Designing a nanobody against an Actinomyces acetyltransferase

The target, a predicted acetyltransferase from Actinomyces, or possibly one domain of it: MFADMDGTSTEHLREATAAWVEAALASAEHRIVVVEVDGDVVSCAMARLEHGAPAPSCPSGTSAVIFTVVTRRHARGRGYARRCLEALLEWAADRADRADLQASDQGASLYASLGFAPAAYRSMRRPLDG

The starting nanobody, numbered sequentially rather than by an antibody scheme: QVQLQESGGGLVQAGGSLRLSCAASGTTDRIFIMGWYRQAPGKEREFVAAIVGRSLTVYADSVKGRFTISRDNAKNTVYLQMNSLKPEDTAVYYCAVLLKDSRGVLSDPYWGQGTQVTVSS

In silico complex, binder last:
């Protein structure tokens, strides 16, 4: 769950915006979808294409990684994130064999309703020097 | 279908100021992001500042407090006021515009031709 994006916490909106403005520099490998209400952005989602070795679950080796899904607190529960995700999935359908994301607890039922399921293998991380 | 015309670049001494302008024409009613990027020789193009939607401004950390982005909505023109310039700010500065379609999907960027900013020490 992203933090409050109303007028009380504008740093999260700026951070998300900076990330997707930088992603726009990456060309057709990125896609950004937003929902505006009365001129204000209330929801956005972002994906990028990742290219790897072919695998049974991803024969082309190309997947769409959804790395940002955010909706302002006062706008939640109105289907805006779903609208963003549906547009991203439509964009990805002609470009990738699989879409991947890391689901928050708050987002899990939405993602399941869109056809996401837990991955077969556990994600693991090792920090590299810090 | 957006054409971008940049102006305001030039040579300036460290500590000086410049103001860049970028006027957009064509399909301007769909403009969602107007911003500035820069590319120094031998480096990748990097984000500088943008206005998103109506009035949300975003800056790269390296320029916060020194650069100010603004726009004239009637003219579809974005400005970058660059103060306290450093030699590290030397680059070609590009205006960029992203459109938003009726579904909320943002386009790939439309780029200007670039304007050179050179900051001498």
């Amino acid at each position: 769950m992203f933090a409050d994006m109303d007028g009380t916490s504008t740093e999260h909106l700026r951070e998300a915006t900076a990330a997707w403005v930088e992603a726009a520099l990456a060309s057709a490998e990125h896609r950004i979808v937003v929902v505006e209400v009365d001129g204000d952005v209330v929801s956005c989602a972002m994906a990028r294409l990742e290219h790897g070795a072919p695998a049974p679950s991803c024969p082309s080796g190309t997947s769409a990684v959804i790395f940002t899904v955010v909706t302002r607190r006062h706008a939640r529960g109105r289907g805006y994130a779903r609208r963003c995700l549906e547009a991203l999935l439509e964009w990805a359908a002609d470009r990738a064999d699989r879409a991947d994301l890391q689901a928050s607890d708050q987002g899990a039922s939405l993602y399941a309703s869109l056809g996401f399921a837990p991955a077969a293998y556990r994600s693991m991380r090792r920090p590299l020097d810090g | 279908q957006v054409q971008l015309q940049e102006s305001g670049g030039g040579l300036v001494q460290a500590g000086g100021s410049l103001r860049l302008s970028c006027a957009a024409s064509g399909t301007t009613d769909r403009i969602f992001i107007m911003g500035w990027y820069r590319q120094a020789p031998g480096k990748e193009r990097e984000f500088v500042a943008a206005i998103v939607g109506r009035s949300l401004t975003v800056y790269a950390d390296s320029v916060k407090g020194r650069f100010t982005i603004s726009r004239d909505n009637a003219k579809n023109t974005v400005y970058l006021q660059m103060n306290s310039l450093k030699p590290e700010d030397t680059a070609v500065y590009y205006c960029a515009v992203l459109l938003k379609d009726s579904r909320g999907v943002l386009s790939d960027p439309y780029w200007g031709q670039g304007t050179q900013v050179t900051v001498s020490s």

All structures and effects on binding described here come from computer prediction, not from laboratory measurement.

1. Does the G104D+P109S variant retain less predicted affinity than the starting nanobody, our first reference? Yes, far less. In the reference's CDR3, G104 makes a backbone-to-backbone hydrogen bond with V34 on a target strand, and P109 rests against target A24. The variant has no reliable pose. Aspartate may crowd the strand pairing, or serine may loosen a loop that proline stiffens. Both changes are dropped.

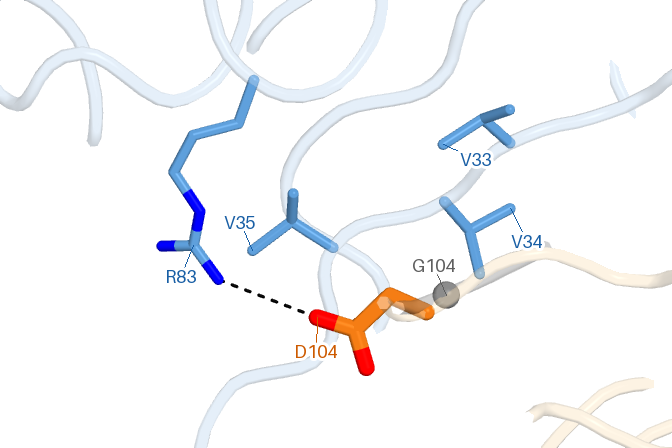
G104D near target V33, V34, V35 and R83, with the old side chain in gray, the new one in orange and target residues in blue. In every panel, a dashed line is a polar contact in that particular model; the description keeps to bonds found in a majority of the models.

2. True or false: F32I+D108K weakens predicted binding. False, it strengthens it, and this variant becomes the reference. In CDR1, isoleucine lies against target V34, E36 and V41, just as phenylalanine does. CDR3 position 108 reverses its charge and goes from grazing target S27, A28 and R31 to grazing L25. The pose shifts, bringing framework Y37 onto target E22 and moving framework F47 from target V21 to A18 and A19. This new seating may explain the gain, but neither change can be credited alone.

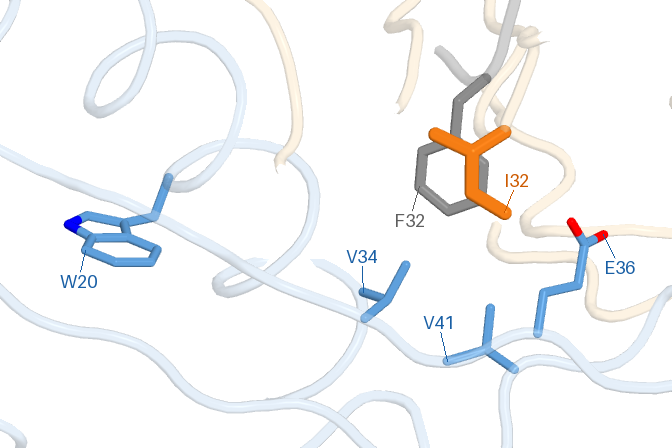
F32I with target W20, V34, E36 and V41.

3. Does predicted binding rise after G53A+G104T? No, it falls sharply, and the reference stands. G53 in CDR2 only skims target E36 and G39, while G104 holds the backbone bond to target V34. With both glycines replaced, the nanobody cannot be placed with confidence. Glycine fits tight spaces and adopts backbone angles that a branched residue such as threonine resists, which may matter here.

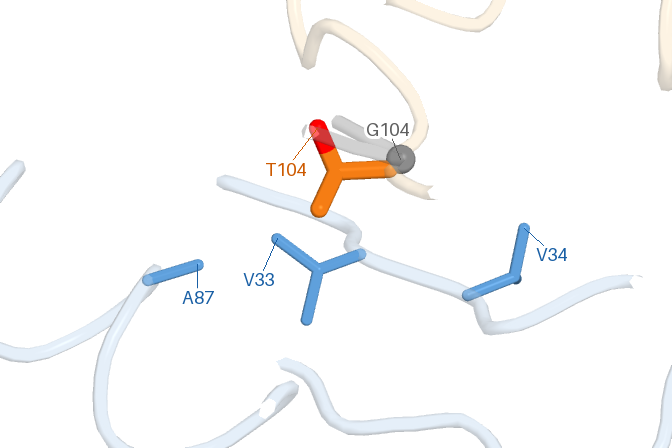
G104T with target V33, V34 and A87.

4. Would swapping the reference for V105E+L106K improve modelled binding? No, it is a large setback, so the reference stays. In CDR3, V105 leans on target R31, while L106 nestles among target L25, I32 and V34 and bonds to the backbone of that I32. The variant yields no trustworthy pose. Glutamate might seem a good partner for arginine, but lysine brings a charge to a hydrophobic patch, probably at a high cost.

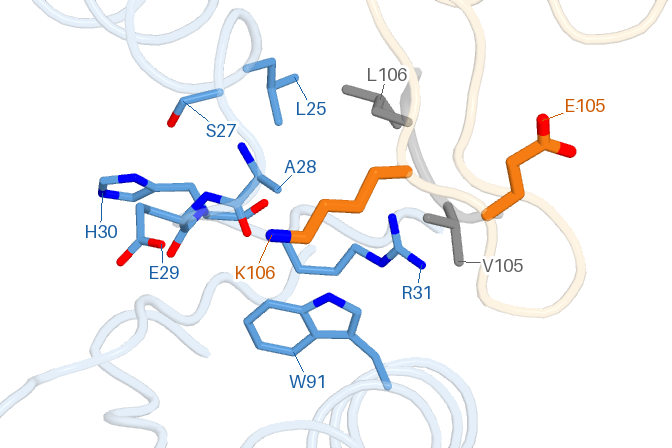
V105E+L106K laid onto the earlier design's pose, with target L25, S27, A28, E29, H30, R31 and W91.

5. Is I32F+G104W a good idea or a bad one for predicted binding? A very bad one, and it is not kept. The reference has I32 against target V34, E36 and V41, and G104 paired with the V34 backbone; the variant finds no dependable pose. Phenylalanine at 32 is compatible with binding in the starting model, so suspicion falls mainly on bulky tryptophan beside the target strand.

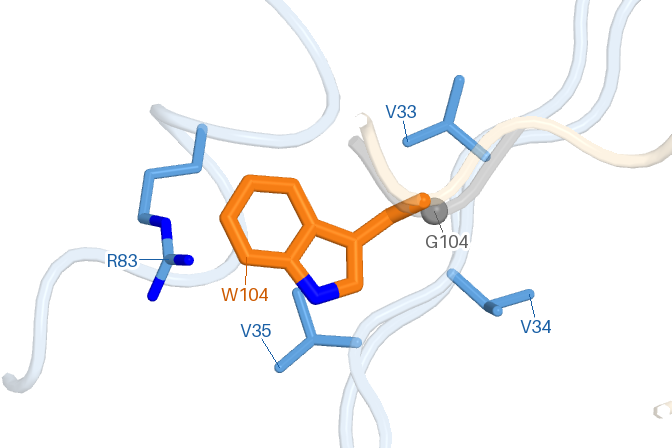
G104W with target V33, V34, V35 and R83.

6. Does V58A+S107A retain less predicted affinity than the reference? Yes, it retains less and is set aside. V58 in CDR2 sits against R14 on a target helix, whereas the shorter alanine only brushes target E15 and A18. CDR3 position 107 grazes target L25 as either serine or alanine. Lost packing against R14 is the likelier cause.

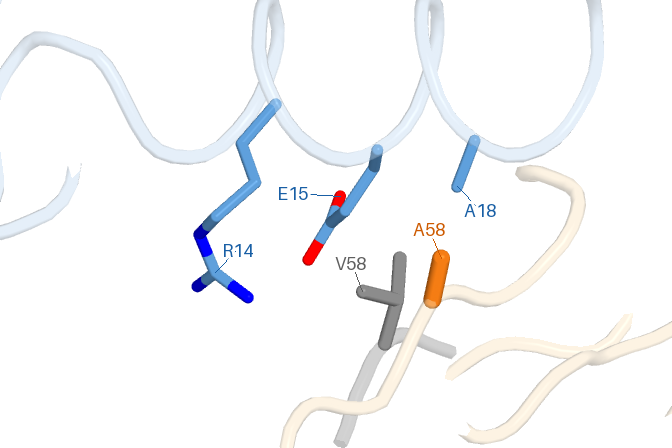
V58A with target R14, E15 and A18.

7. True or false: Y59L+L106A makes the nanobody a weaker binder in the model. True, much weaker, so the reference holds. Y59 in CDR2 hardly reaches target E15, but L106 fills the space among target L25, I32 and V34. No convincing pose emerges for the variant. Alanine is nonpolar yet probably too small for that space. Together with step 4, this suggests that position 106 needs both bulk and hydrophobicity.

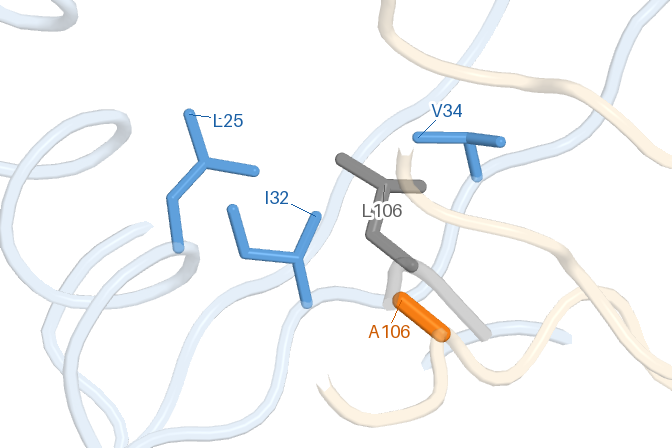
L106A with target L25, I32 and V34.

8. Does modelled binding rise after G53P+G104Q? No, it drops steeply, and the pair is discarded. Proline at 53 remains at the fringe of target E36 and G39 and now also skims D40. Q104 keeps the backbone bond to target V34 and adds contact with V35. However, the pose shifts: the nanobody's I32, Y37 and F47 leave target V41, E22 and A18, respectively, and Y37 moves to target V21 and L25. A side chain at 104 can thus coexist with the bond, though perhaps only in a poorer overall fit.

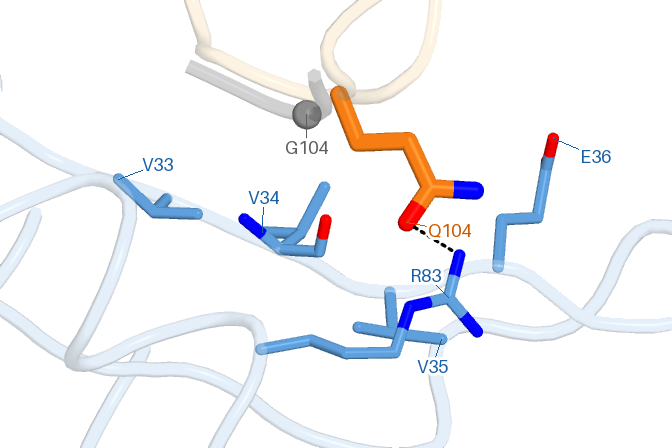
G104Q with target V33, V34, V35, E36 and R83.

9. Would trading the reference for I32R+V58H improve predicted binding? No, it is a major setback, and the reference remains. The nanobody's I32 covers target V34, E36 and V41, and its V58 meets target R14. The variant's placement is too uncertain to read. Arginine could pair with E36 but may suit the flanking valines poorly, and histidine may fit badly against the helix.

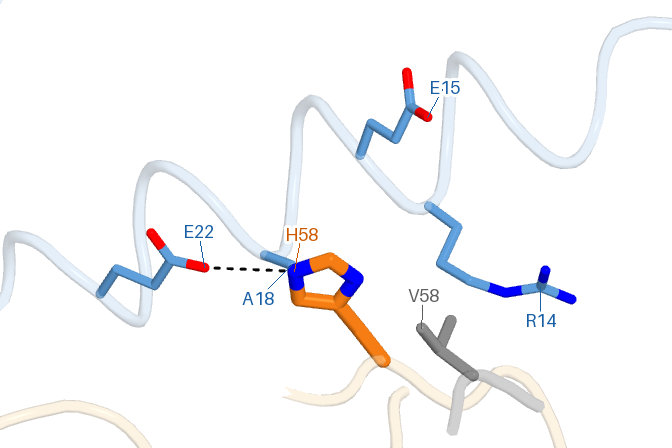
V58H with target R14, E15, A18 and E22.

10. What about A96W+S102R: good or bad for predicted binding? Good, as affinity rises and the variant becomes the reference. A96, at the base of CDR3, has no lasting contact with the target, but tryptophan reaches E22 on the target helix. Position 102 makes no consistent contact as serine or arginine. Elsewhere, the nanobody's P109 gains target A26 and its F47 loses target A19. The broad ring's added packing is a plausible cause, although an indirect effect of R102 cannot be excluded.

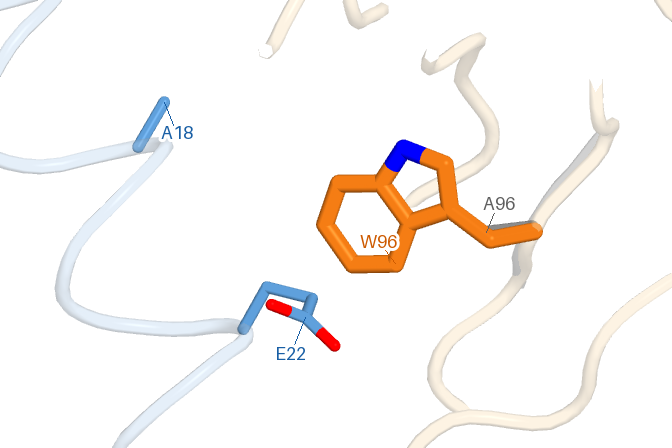
A96W with target A18 and E22.

11. Does G53S+R54S retain less predicted affinity than the reference? No, about the same, and the reference is kept. In CDR2, S53 turns glycine's glancing contacts into hydrogen bonds with target E36 and the G39 backbone. S54 loses arginine's bond to the target D38 backbone, but keeps the packing and backbone pairing with G39 and adds a side-chain bond there. Gains and losses along this target loop may cancel, particularly as exposed hydrogen bonds compete with water.

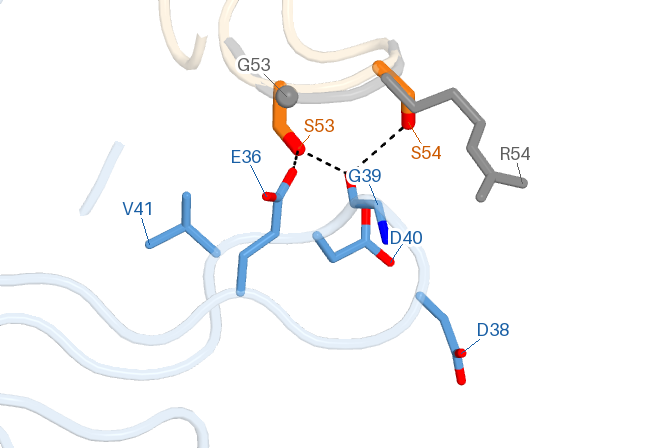
G53S+R54S with target E36, D38, G39, D40 and V41.

12. True or false: G104Q+S107T weakens modelled binding. True, and by a wide margin, so neither change is kept. In the reference, G104 pairs with target V34 and S107 merely brushes target L25. The variant has no credible pose. Serine to threonine is a mild change at a marginal contact, so glutamine, shared with step 8, is the stronger suspect.

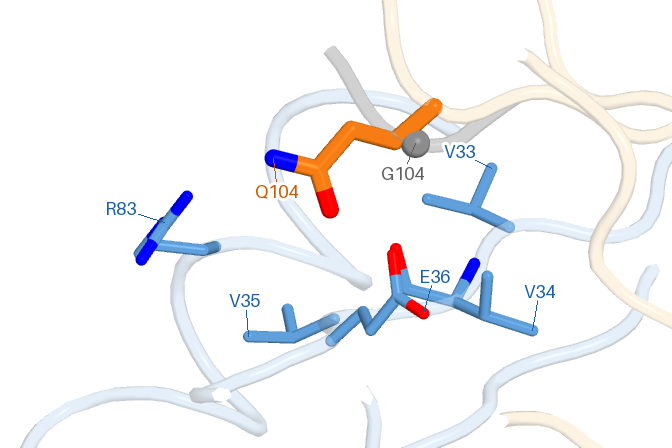
G104Q with target V33, V34, V35, E36 and R83.

13. Does predicted binding rise after I33L+R54N? No, it falls a long way, leaving the reference in place. I33 in CDR1 just reaches target M1 and F2, whereas leucine settles against target W20. N54 keeps the contacts with target G39 but loses the bond to D38. The pose shifts, giving the nanobody's V52 contacts with target T17, W20 and V41, while its Y37 leaves target E22 and its F47 leaves target E15 and A18. Since step 11 tolerates losing the D38 bond, the displaced framework seems the better explanation.

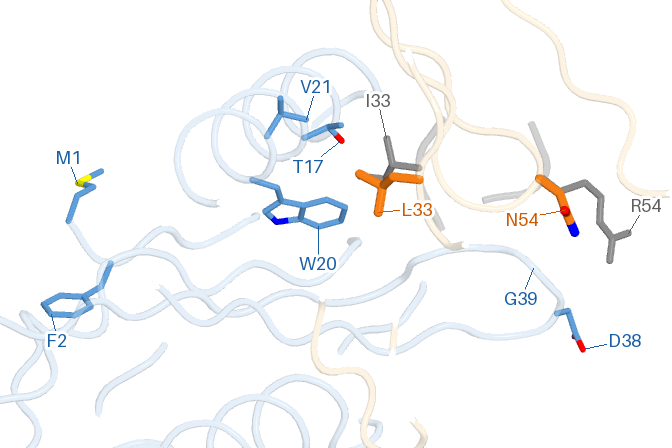
I33L+R54N with target M1, F2, T17, W20, V21, D38 and G39.

14. Would moving to L56Y+W96A improve predicted binding? Yes, it is an improvement and becomes the reference. In CDR2, leucine scarcely meets target M1, while the larger tyrosine lies against it. Returning position 96 to alanine gives up the contact with target E22. Meanwhile, the nanobody's R30 gains a salt bridge with target E36, and its K100 gains packing on target V34. These additions may outweigh the lost tryptophan, so the result does not show that alanine is preferable.

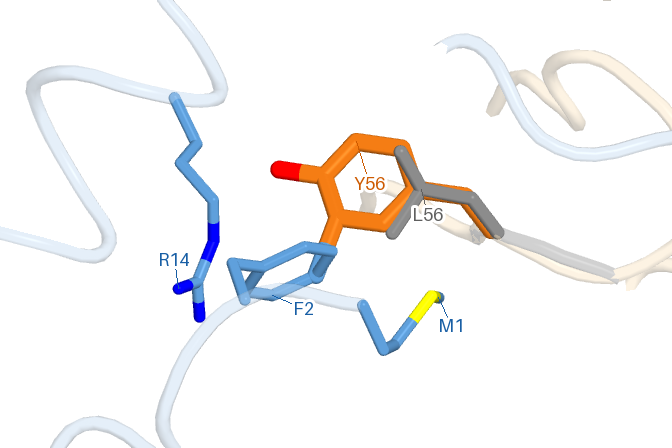
L56Y with target M1, F2 and R14.

15. Is R54N+G104Y a good or a bad idea for modelled binding? Bad, with a very large drop, and the reference is unchanged. Here R54 bonds to the backbones of target D38 and G39 and forms a salt bridge with D40, while G104 pairs with target V34. No firm pose is found for the variant. Asparagine cannot make that salt bridge and tyrosine may crowd the strand, so either could contribute.

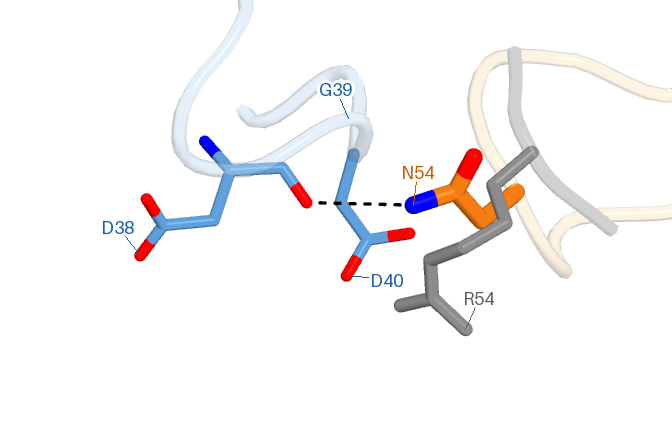
R54N with target D38, G39 and D40.

16. Does A96W+L98I retain less predicted affinity than the reference? No, it holds more and takes over as the reference. Tryptophan restores the contact with target E22 that alanine lacks, and CDR3 position 98 lies against target L25 as either leucine or isoleucine. The nanobody's Y56 gains a hydrogen bond to target R14, while its K64 loses packing on target E11. This echoes step 10 and supports a useful role for W96, though I98 may share the credit.

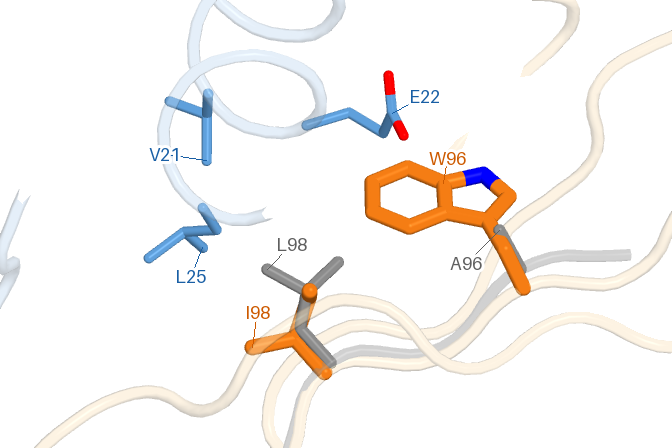
A96W+L98I with target V21, E22 and L25.

17. True or false: G104F+K108D weakens predicted binding. True, it becomes far weaker and is not adopted. G104 supplies the backbone bond to target V34, while K108 only skirts target L25. The variant cannot be positioned reliably. Aspartate at 108 still allows a pose in the starting design, so the ring at 104 is the likelier obstacle, although undoing the charge change from step 2 may add to the loss.

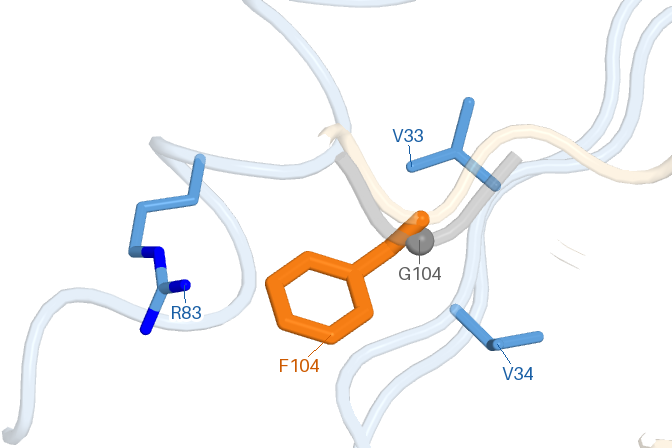
G104F with target V33, V34 and R83.

The best design overall comes from step 16 and carries F32I+L56Y+A96W+L98I+S102R+D108K. It is predicted to bind far better than the start, with a confidently modelled interface.

Its sequence: QVQLQESGGGLVQAGGSLRLSCAASGTTDRIIIMGWYRQAPGKEREFVAAIVGRSYTVYADSVKGRFTISRDNAKNTVYLQMNSLKPEDTAVYYCWVILKDRRGVLSKPYWGQGTQVTVSS

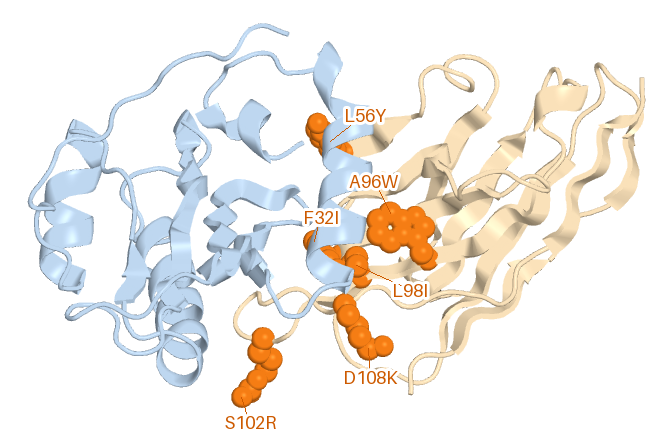
The whole final complex, with the target in pale blue, the nanobody in pale orange and side chains that differ from the start as orange spheres.

What does this target want from a binder? The predictions favor a CDR3 that pairs its backbone with the target strand, through G104 to target V34 and L106 to target I32. Position 106 appears to need a sizeable hydrophobic side chain among target L25, I32 and V34. Every variant that replaces G104 fares far worse in the model, although each also carries a second change.

Along the target helix, the predictions favor broad or nonpolar side chains: the nanobody's Y37, W96 and W111 against target E22, F47 against E15 and A18, I98 and P109 against L25, and V58 against R14. Tyrosine suits nanobody position 56, where it lies on target M1 and hydrogen-bonds to D4 and R14, and isoleucine suits position 32, against target E36. The target's acidic residues take positive partners, with nanobody R30 and K100 meeting E36, R54 meeting D40, K64 meeting E11 and R103 meeting E90. Small polar residues at 53 and 54 together are also tolerated.

The predictions argue against replacing the glycine at 104, charging or shrinking position 106, trimming V58, and making changes that pull Y37 and F47 from their places on the helix.